# Fitting an antibody to an Hsp20 domain

A tyrosine on a β-strand, surrounded by aliphatic side chains and lysines, marks the site studied here. The target is an alpha crystallin/Hsp20 domain from Brassicaceae, and the binder is an antibody Fv.

Target sequence: MAYESKQLPDGKLYVRVDMPGVPSDNFTVSVTNGRVKVTGEAPAVGHDSSGRFYSGDVAMLSTPVDIPSHRIKTITKNGVTGLLIPPF

Starting antibody: VH: EVQLVESGGGLVQPGGSLRLSCVASGLTISDYVMSWVRQAPGKGLEWVSAISAGDGNTYYSDSVKGRFTISRDSSMNTLYLQMDSLRVEDTAVYFCARGGPYYDDDGPRDSLAPDYWGQGTLVTVSS VL: QSVVTQPPSVSAAPGQKVTISCSGGSFDFDLADVSWYQQLPGTAPKLLIYDDNKRPSGIPDRFSGSKSGTSATLDITGLQTGDEADYYCGTLDDELTTGVFGGGTKLTVL

Computed backbone of the complex, before any changes:
Amino acid sequence: MAYESKQLPDGKLYVRVDMPGVPSDNFTVSVTNGRVKVTGEAPAVGHDSSGRFYSGDVAMLSTPVDIPSHRIKTITKNGVTGLLIPPF
Amino acid sequence: EVQLVESGGGLVQPGGSLRLSCVASGLTISDYVMSWVRQAPGKGLEWVSAISAGDGNTYYSDSVKGRFTISRDSSMNTLYLQMDSLRVEDTAVYFCARGGPYYDDDGPRDSLAPDYWGQGTLVTVSS
Amino acid sequence: QSVVTQPPSVSAAPGQKVTISCSGGSFDFDLADVSWYQQLPGTAPKLLIYDDNKRPSGIPDRFSGSKSGTSATLDITGLQTGDEADYYCGTLDDELTTGVFGGGTKLTVL
């Protein structure tokens, strides 16, 4: 699972994650013990395979903090998911 | 009461230099994202530069990168913009602006969105 | 460089409603928050709306903002002659590291 990250001027962490075929309502993000984990499911399409499942840690925060998922702003477009992770 | 007062504007020839100052009261500037925004006569707003709260990382628009330097002096509570290699297109009113605090976020928030603006200082670059 | 588009002008009569649009067109515009600023003639800009739809203290509720997809709007109801000003939307660029403003919209109250 390809991803990029950078720190923004206001202290948020911006993460871009490639999850081709995953709808905007078919992914999860969690921050537990400082681990930023993303999962996504791309459903099967026609004669295609049985679908795809993406799962992985895309960042490790310097503090082992839990951040509720509702505090993480997300958008999915064209197989790319962007995350804005607030400073703790 | 928050107040931002810019100074240091004036008439300068192309290739010259100016340093703008923004003295803040009612806030500690290192607690906030601080920005310079400019407006050429009869034109719209253009974001120029910002300095992050806390760590003081600096950010610049492509139009000024390499020529302008943002900095601050916490002991004088003053934001600076050093402008070198000035061009005619740098002619504008320069505003000092306060964004949001670095760690005051109960959810996603754009700290580059200024909530207080100074009255501006005019820079004219002309032969 | 990001382009954020606003109509150059809008007009309406006192007491009416006007809507000012702000369009980004990039993925990161949907992610970034939008703010709105009023600039009365000869004055510095003033924040009207932040975080897409929130009003600072002292801004009346006849000013409201929204964002959907790659477009944001500022609605002004109950127009007054004192609302005649330039209005700017502001957001982050495509990299989310620098600010960008729309070109501005001149509101005329007729």
């Amino acid at each position: 699972m390809a991803y990029e990250s950078k720190q923004l001027p206001d202290g948020k962490l911006y993460v871009r994650v490639d999850m081709p075929g995953v709808p905007s309502d078919n992914f999860t993000v969690s921050v537990t013990n400082g681990r930023v984990k993303v999962t996504g499911e791309a459903p099967a399409v026609g004669h295609d395979s049985s679908g795809r499942f993406y799962s992985g840690d895309v960042a490790m925060l310097s503090t082992p903090v839990d951040i509720p998922s509702h505090r993480i702003k997300t958008i999915t477009k064209n197989g790319v998911t962007g995350l804005l992770i607030p400073p703790f | 009461e928050v107040q931002l007062v810019e100074s240091g504007g004036g008439l300068v020839q192309p290739g010259g230099s100016l340093r703008l100052s923004c003295v803040a009261s009612g806030l500690t500037i290192s607690d906030y994202v601080m920005s310079w925004v400019r407006q050429a006569p009869g034109k719209g707003l253009e974001w120029v530069s910002a300095i992050s709260a806390g760590d003081g990382n600096t950010y610049y628009s492509d139009s000024v990168k390499g020529r302008f330097t943002i900095s601050r002096d916490s002991s004088m509570n003053t934001l600076y913009l050093q402008m070198d290699s000035l061009r005619v297109e740098d002619t504008a009113v320069y505003f000092c602006a306060r964004g949001g605090p670095y760690y005051d976020d109960d959810g996603p928030r754009d700290s580059l969105a200024p909530d207080y603006w100074g009255q501006g200082t005019l820079v004219t670059v002309s032969s | 460089q990001s382009v954020v588009t606003q109509p150059p002008s809008v007009s309406a009569a006192p007491g009416q409603k006007v809507t000012i649009s702000c369009s980004g067109g990039s993925f990161d515009f949907d992610l970034a928050d939008v703010s709105w600023y009023q600039q009365l003639p000869g004055t510095a800009p003033k924040l009207l709306i932040y975080d897409d739809n929130k009003r600072p203290s002292g801004i009346p509720d006849r000013f409201s903002g929204s964002k959907s997809g790659t477009s944001a709007t500022l609605d002004i109801t109950g127009l007054q002659t004192g609302d005649e000003a330039d209005y700017y939307c502001g957001t982050l660029d495509d990299e989310l590291t620098t600010g960008v403003f729309g070109g501005g919209t001149k509101l005329t109250v007729l």

Structures and outcomes alike are a model's predictions, not measurements. HC and LC mark the antibody's heavy and light chains, each numbered sequentially; residues without a prefix belong to the target. A script chooses the edits, and each design is compared with the parent, the best design so far.

At the start, LC CDR-L1 lies across Y14 and the strand from K73 to K77. LC CDR-L3 reaches K6 and L8, while the heavy chain meets the loop around P9.

## The P9 loop and the R16 strand

Problem 1. What does HC S52N + HC Y59R + HC L112K do?

Solution. Predicted binding is weaker, and no reliable pose emerges. In the parent, HC Y59 rests against P9, and the other two residues graze it. Proline's nonpolar ring probably makes a poor partner for two new positive charges.

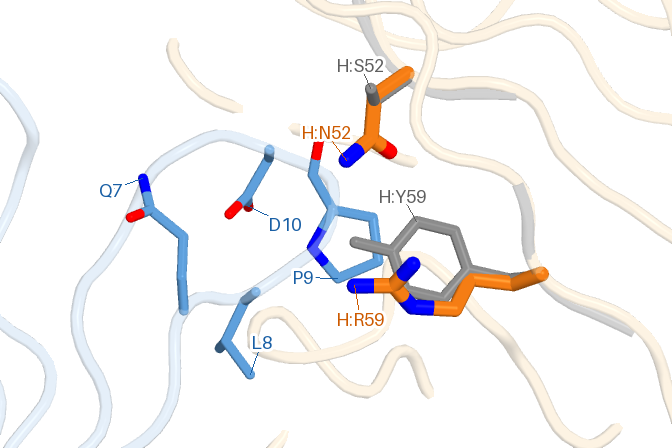
HC Y59R and HC S52N are overlaid on the parent's pose near Q7, L8, P9 and D10, with old side chains gray, new ones orange and target residues blue. Only one of the repeated predictions is pictured each time, with dashes for its possible hydrogen bonds; the text goes by what most predictions agree on, which may be fewer bonds.

Problem 2. How does HC G107V + HC D110N + LC D28E fare?

Solution. Predicted affinity rises sharply, and this becomes the parent. LC E28 keeps the aspartate's hydrogen bond to Y14 and salt bridge to R16. HC V107 still only brushes R71, while HC D105 gains a hydrogen bond to H70. HC N110 removes a negative charge near D10, which may ease repulsion, but no edit can be credited alone.

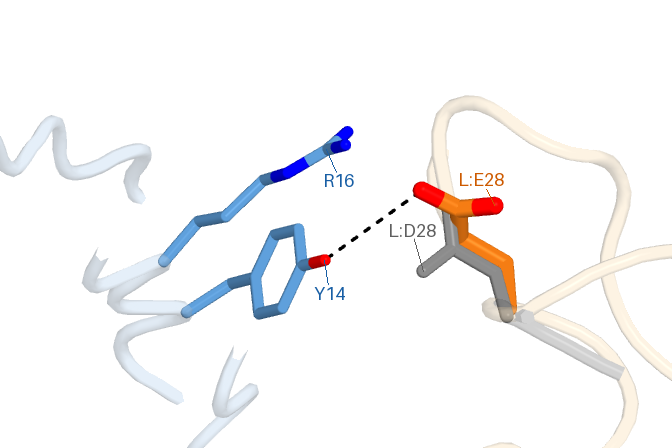
LC D28E is shown with Y14 and R16.

## The light chain against the strands

Problem 3. What follows from LC F27L + LC D30E + LC L92F?

Solution. Predicted binding is much weaker, with no dependable pose. In the parent, LC F27 covers I75, K77 and G82, LC D30 pairs with K77, and LC L92 has no consistent contact. The edits preserve chemical character, and these contacts do not explain the loss.

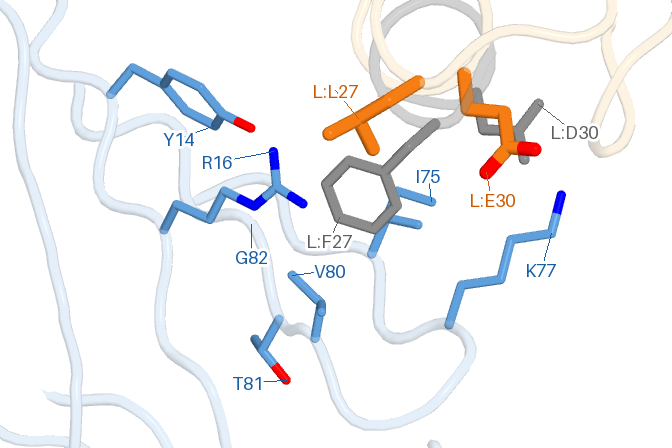
LC F27L and LC D30E are overlaid on the parent's pose near Y14, I75, K77 and V80.

Problem 4. What about HC R109K + LC D33R + LC L96R?

Solution. These edits are expected to reduce affinity greatly, and the pose is uncertain. LC D33R replaces the salt-bridge partner of K73 with a like charge. LC L96R puts another charge where leucine lies against L8 and Y14. Either could hurt, whereas HC R109K keeps the existing positive charge near K12.

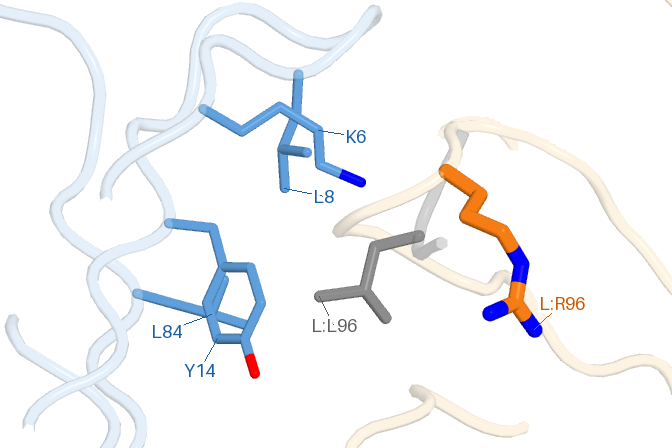
LC L96R is overlaid on the parent's pose beside K6, L8, Y14 and L84.

Problem 5. How does HC N57S + LC F27L + LC D30E compare?

Solution. Predicted binding is stronger, making this the parent. LC L27 still touches I75 and K77 but trades G82 for V80, and LC E30 retains the K77 salt bridge. New hydrogen bonds join the LC G25 backbone to K77 and HC S52 to the P9 backbone. HC position 57 has no regular contact before or after. The same light-chain pair appears in design 3, so its accompanying edit evidently matters.

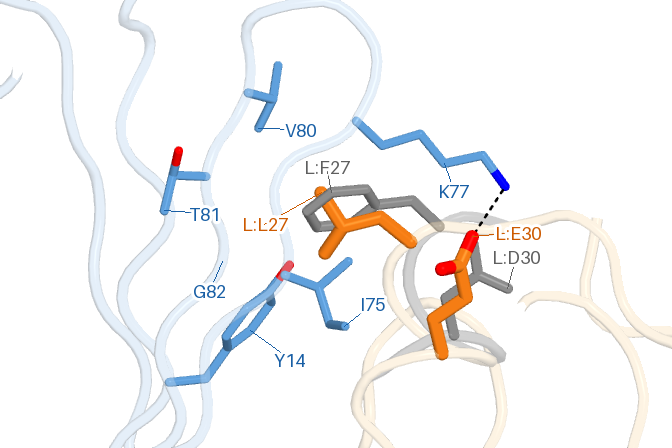
LC F27L and LC D30E are shown with Y14, I75, K77 and V80.

## Around K6, D10 and I75

Problem 6. What is the effect of HC N110D + LC L92F + LC E95D?

Solution. Predicted affinity falls steeply. The shorter LC D95 keeps its backbone hydrogen bond to K6 but loses the salt bridge. LC F92 only skims D10, and HC D110 no longer touches it consistently. Elsewhere, HC L112 loses its packing against P9, and LC L27 against I75, suggesting a wider disturbance.

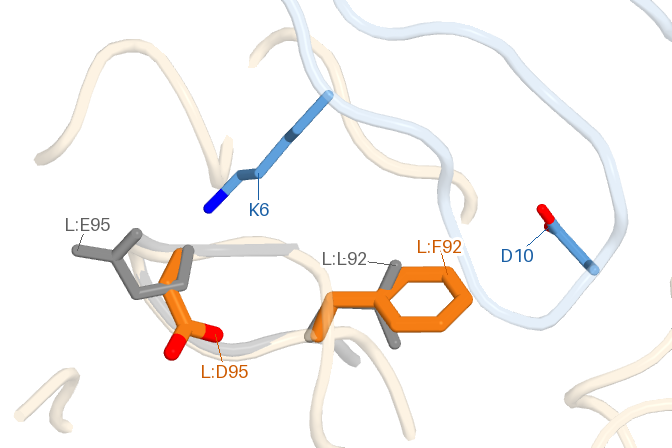
LC E95D and LC L92F are shown with K6 and D10.

Problem 7. And HC G100L + HC N110D + LC E95D?

Solution. Predicted binding weakens. Again the K6 salt bridge and the packing of HC L112 on P9 disappear. HC L100 makes no lasting contact, and HC D110 grazes D10. The two edits shared with design 6 are suspects, but cannot be separated.

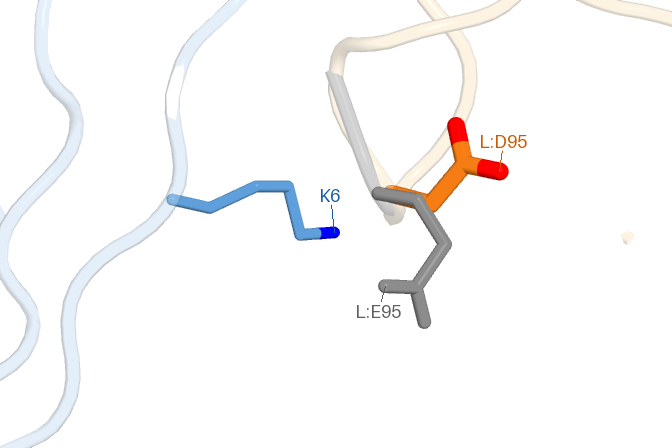
LC E95D is shown with K6.

Problem 8. What happens with HC D55T + HC N110D + LC L27F?

Solution. Predicted affinity drops a long way. LC F27 returns from V80 to G82, the hydrogen bonds from LC G25 and HC S52 vanish, and HC position 55 stays clear of the target. HC D110 now sits near the like charge of D10. All three designs restoring this aspartate do worse, which implicates it without isolating it.

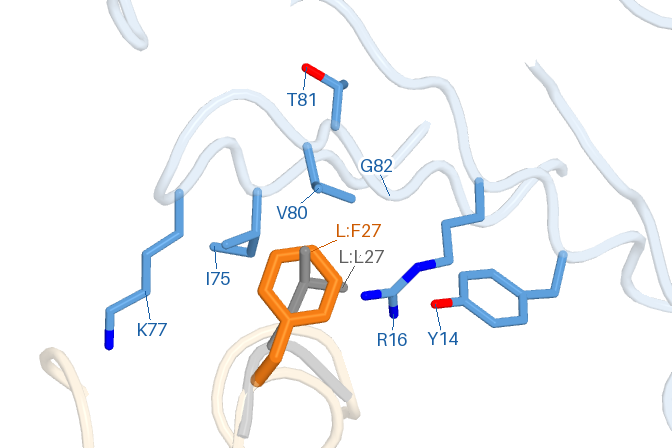
LC L27F is shown with I75, K77, V80 and G82.

## The surface around Y14

Problem 9. How does HC Y59G + HC N110K + LC L31N perform?

Solution. Predicted binding is far weaker, and the model cannot settle on a pose. The parent's LC L31 nestles among Y14, K73, T74, I75, G82 and L84, a largely nonpolar patch that probably suits asparagine poorly. HC Y59G also removes the ring against P9, and HC N110K adds charge near D10.

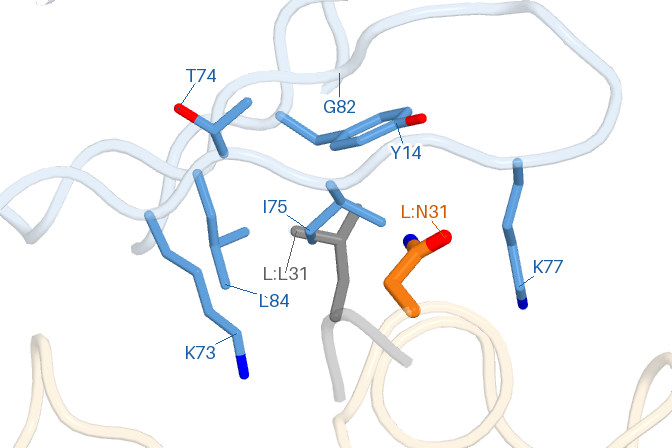
LC L31N is shown with Y14, K73, I75 and L84.

Problem 10. What does HC L112K + LC D33N + LC L96Q bring?

Solution. A large fall in affinity is predicted, with no trustworthy pose. Polar side chains replace the leucines against P9 and against L8 and Y14, while K73 loses its acidic partner. Each change plausibly costs something.

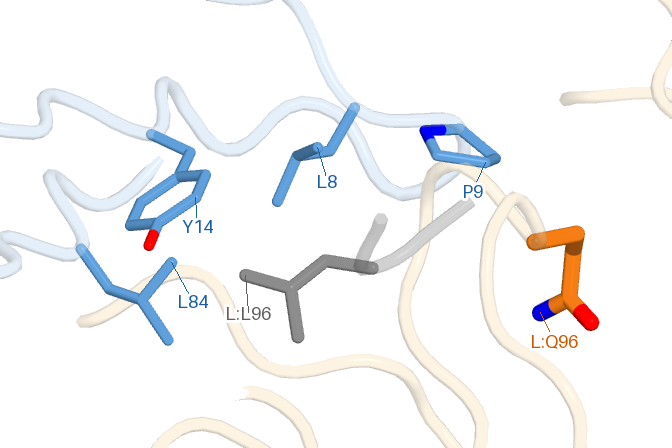
LC L96Q is overlaid on the parent's pose near L8, P9, Y14 and L84.

Problem 11. Where does HC P101Q + LC L92F + LC L96M lead?

Solution. This combination is expected to enhance affinity and becomes the parent. LC M96 preserves nonpolar contact with L8 and Y14, and LC F92 now lies against L8, P9 and D10. HC Y59 gains hydrogen bonds to the Q7 and L8 backbone, while HC Q101, like the proline, makes no sustained contact. The gain comes despite losing the salt bridge between LC E95 and K6. Since LC L92F also appears in designs 3 and 6, its value seems to depend on its neighbors.

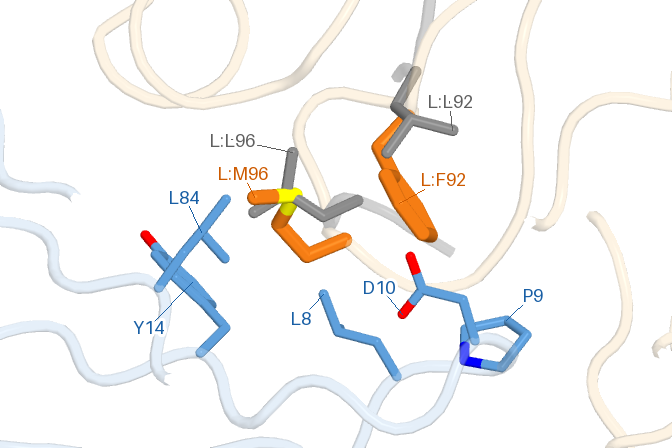
LC L96M and LC L92F are shown with L8, P9, D10 and Y14.

## From K77 across to P9

Problem 12. What results from HC R109P + LC L27G + LC T98Q?

Solution. Predicted affinity falls heavily, leaving the pose unresolved. Glycine removes the side chain covering I75, K77 and V80. Proline removes a like charge near K12 but may distort HC CDR-H3. LC T98 has no stable contact to lose.

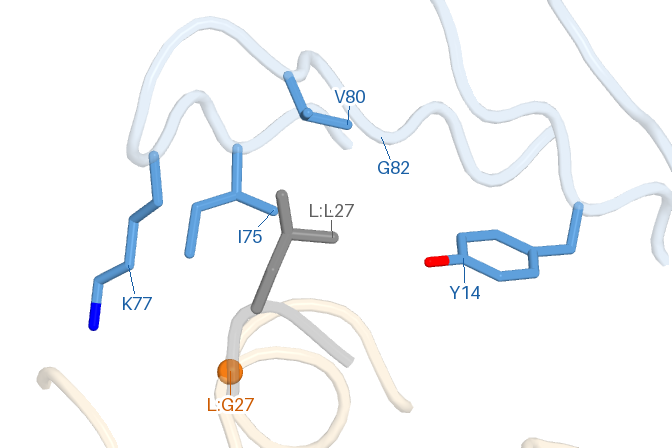
LC L27G is shown with I75, K77 and V80.

Problem 13. How about HC V107F + LC L27V + LC D33W?

Solution. Predicted binding is much weaker, without a convincing pose. Valine may be too short to span I75 and V80, and tryptophan cannot form the K73 salt bridge. Phenylalanine may crowd R71, which HC V107 lies against in the parent.

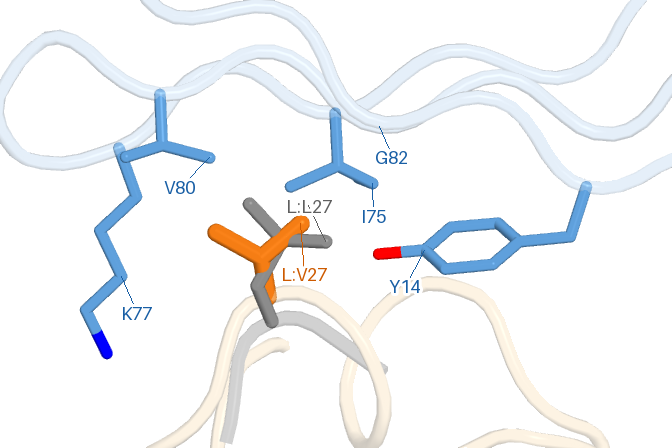
LC L27V is shown with I75, K77 and V80.

Problem 14. What does HC Y59P + HC S111R + LC T97L change?

Solution. A marked reduction in affinity is expected, and no clear pose is found. Proline lacks the hydroxyl and aromatic ring with which HC Y59 engages Q7 to P9, a likely cost. The other edits enlarge residues that only brush D10 (HC S111) or K6 and P9 (LC T97).

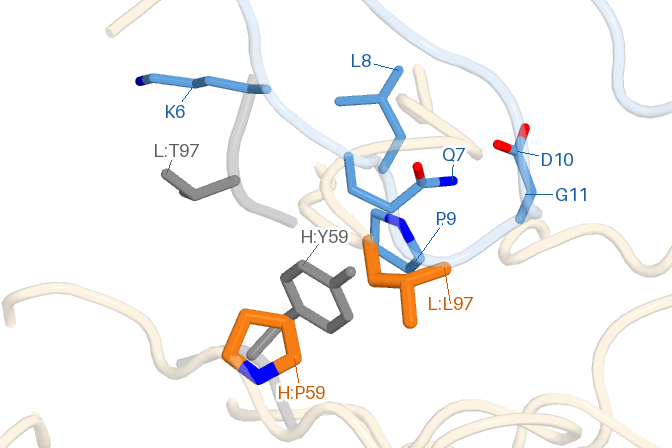
HC Y59P and LC T97L are overlaid on the parent's pose along K6 to G11.

Problem 15. What comes of HC A50E + HC D105G + LC L31Y?

Solution. Predicted affinity declines sharply, and the pose is again unreliable. Tyrosine may be too bulky for the space LC L31 fills. HC D105G removes the side chain bonded to H70, and HC A50E introduces charge beside P9.

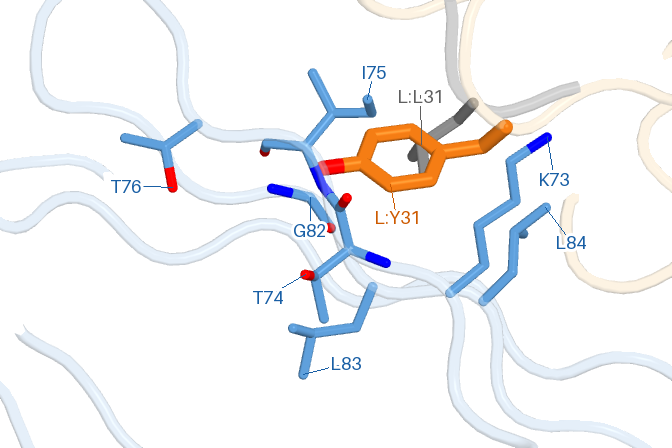
LC L31Y is overlaid on the parent's pose near K73, I75, G82 and L84.

Problem 16. How does HC A50N + HC L112I + LC E95M do?

Solution. Predicted binding is essentially unchanged, so the parent stays. HC I112 presses against P9 where leucine only grazes it, and HC N50 remains at the margin. LC M95 keeps the backbone bond to K6, suggesting that this position needs no charge in this parent.

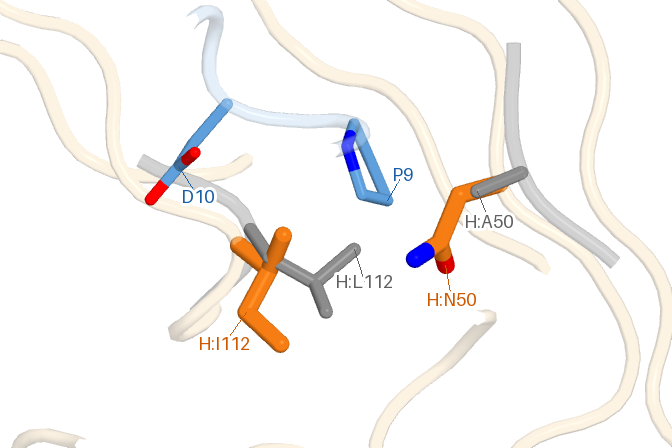
HC L112I and HC A50N are shown with P9 and D10.

## The assembled interface

Design 11 is the best overall, carrying the edits of designs 2, 5 and 11. Its predicted binding is much stronger than the starting antibody's, though the modelled interface is only moderately certain.

Final antibody: VH: EVQLVESGGGLVQPGGSLRLSCVASGLTISDYVMSWVRQAPGKGLEWVSAISAGDGSTYYSDSVKGRFTISRDSSMNTLYLQMDSLRVEDTAVYFCARGGQYYDDDVPRNSLAPDYWGQGTLVTVSS VL: QSVVTQPPSVSAAPGQKVTISCSGGSLEFELADVSWYQQLPGTAPKLLIYDDNKRPSGIPDRFSGSKSGTSATLDITGLQTGDEADYYCGTFDDEMTTGVFGGGTKLTVL

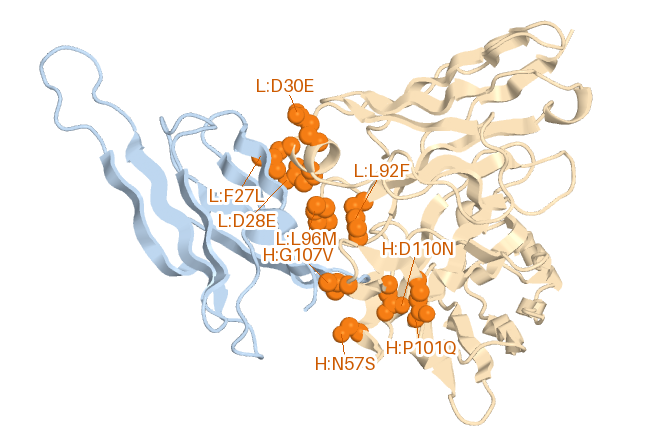
The final complex shows the target in pale blue and the antibody in pale orange, with side chains that differ from the start as orange spheres.

Because every design combines edits, these preferences are inferences. The predictions favor nonpolar side chains of fitting size: leucine at LC 31 between Y14 and L84, leucine at LC 27 over I75 and V80, and methionine or leucine at LC 96 against L8. Near P9 they favor tyrosine at HC 59 and, in the final setting, phenylalanine at LC 92.

Around this core, they favor acidic residues at LC 30 and LC 33 for K77 and K73, glutamate at LC 28 for Y14, and neutral asparagine at HC 110 near D10. They disfavor charged or polar replacements in the nonpolar core, loss of the K73 salt bridge, a side chain smaller than leucine at LC 27, and an aromatic ring at LC 31.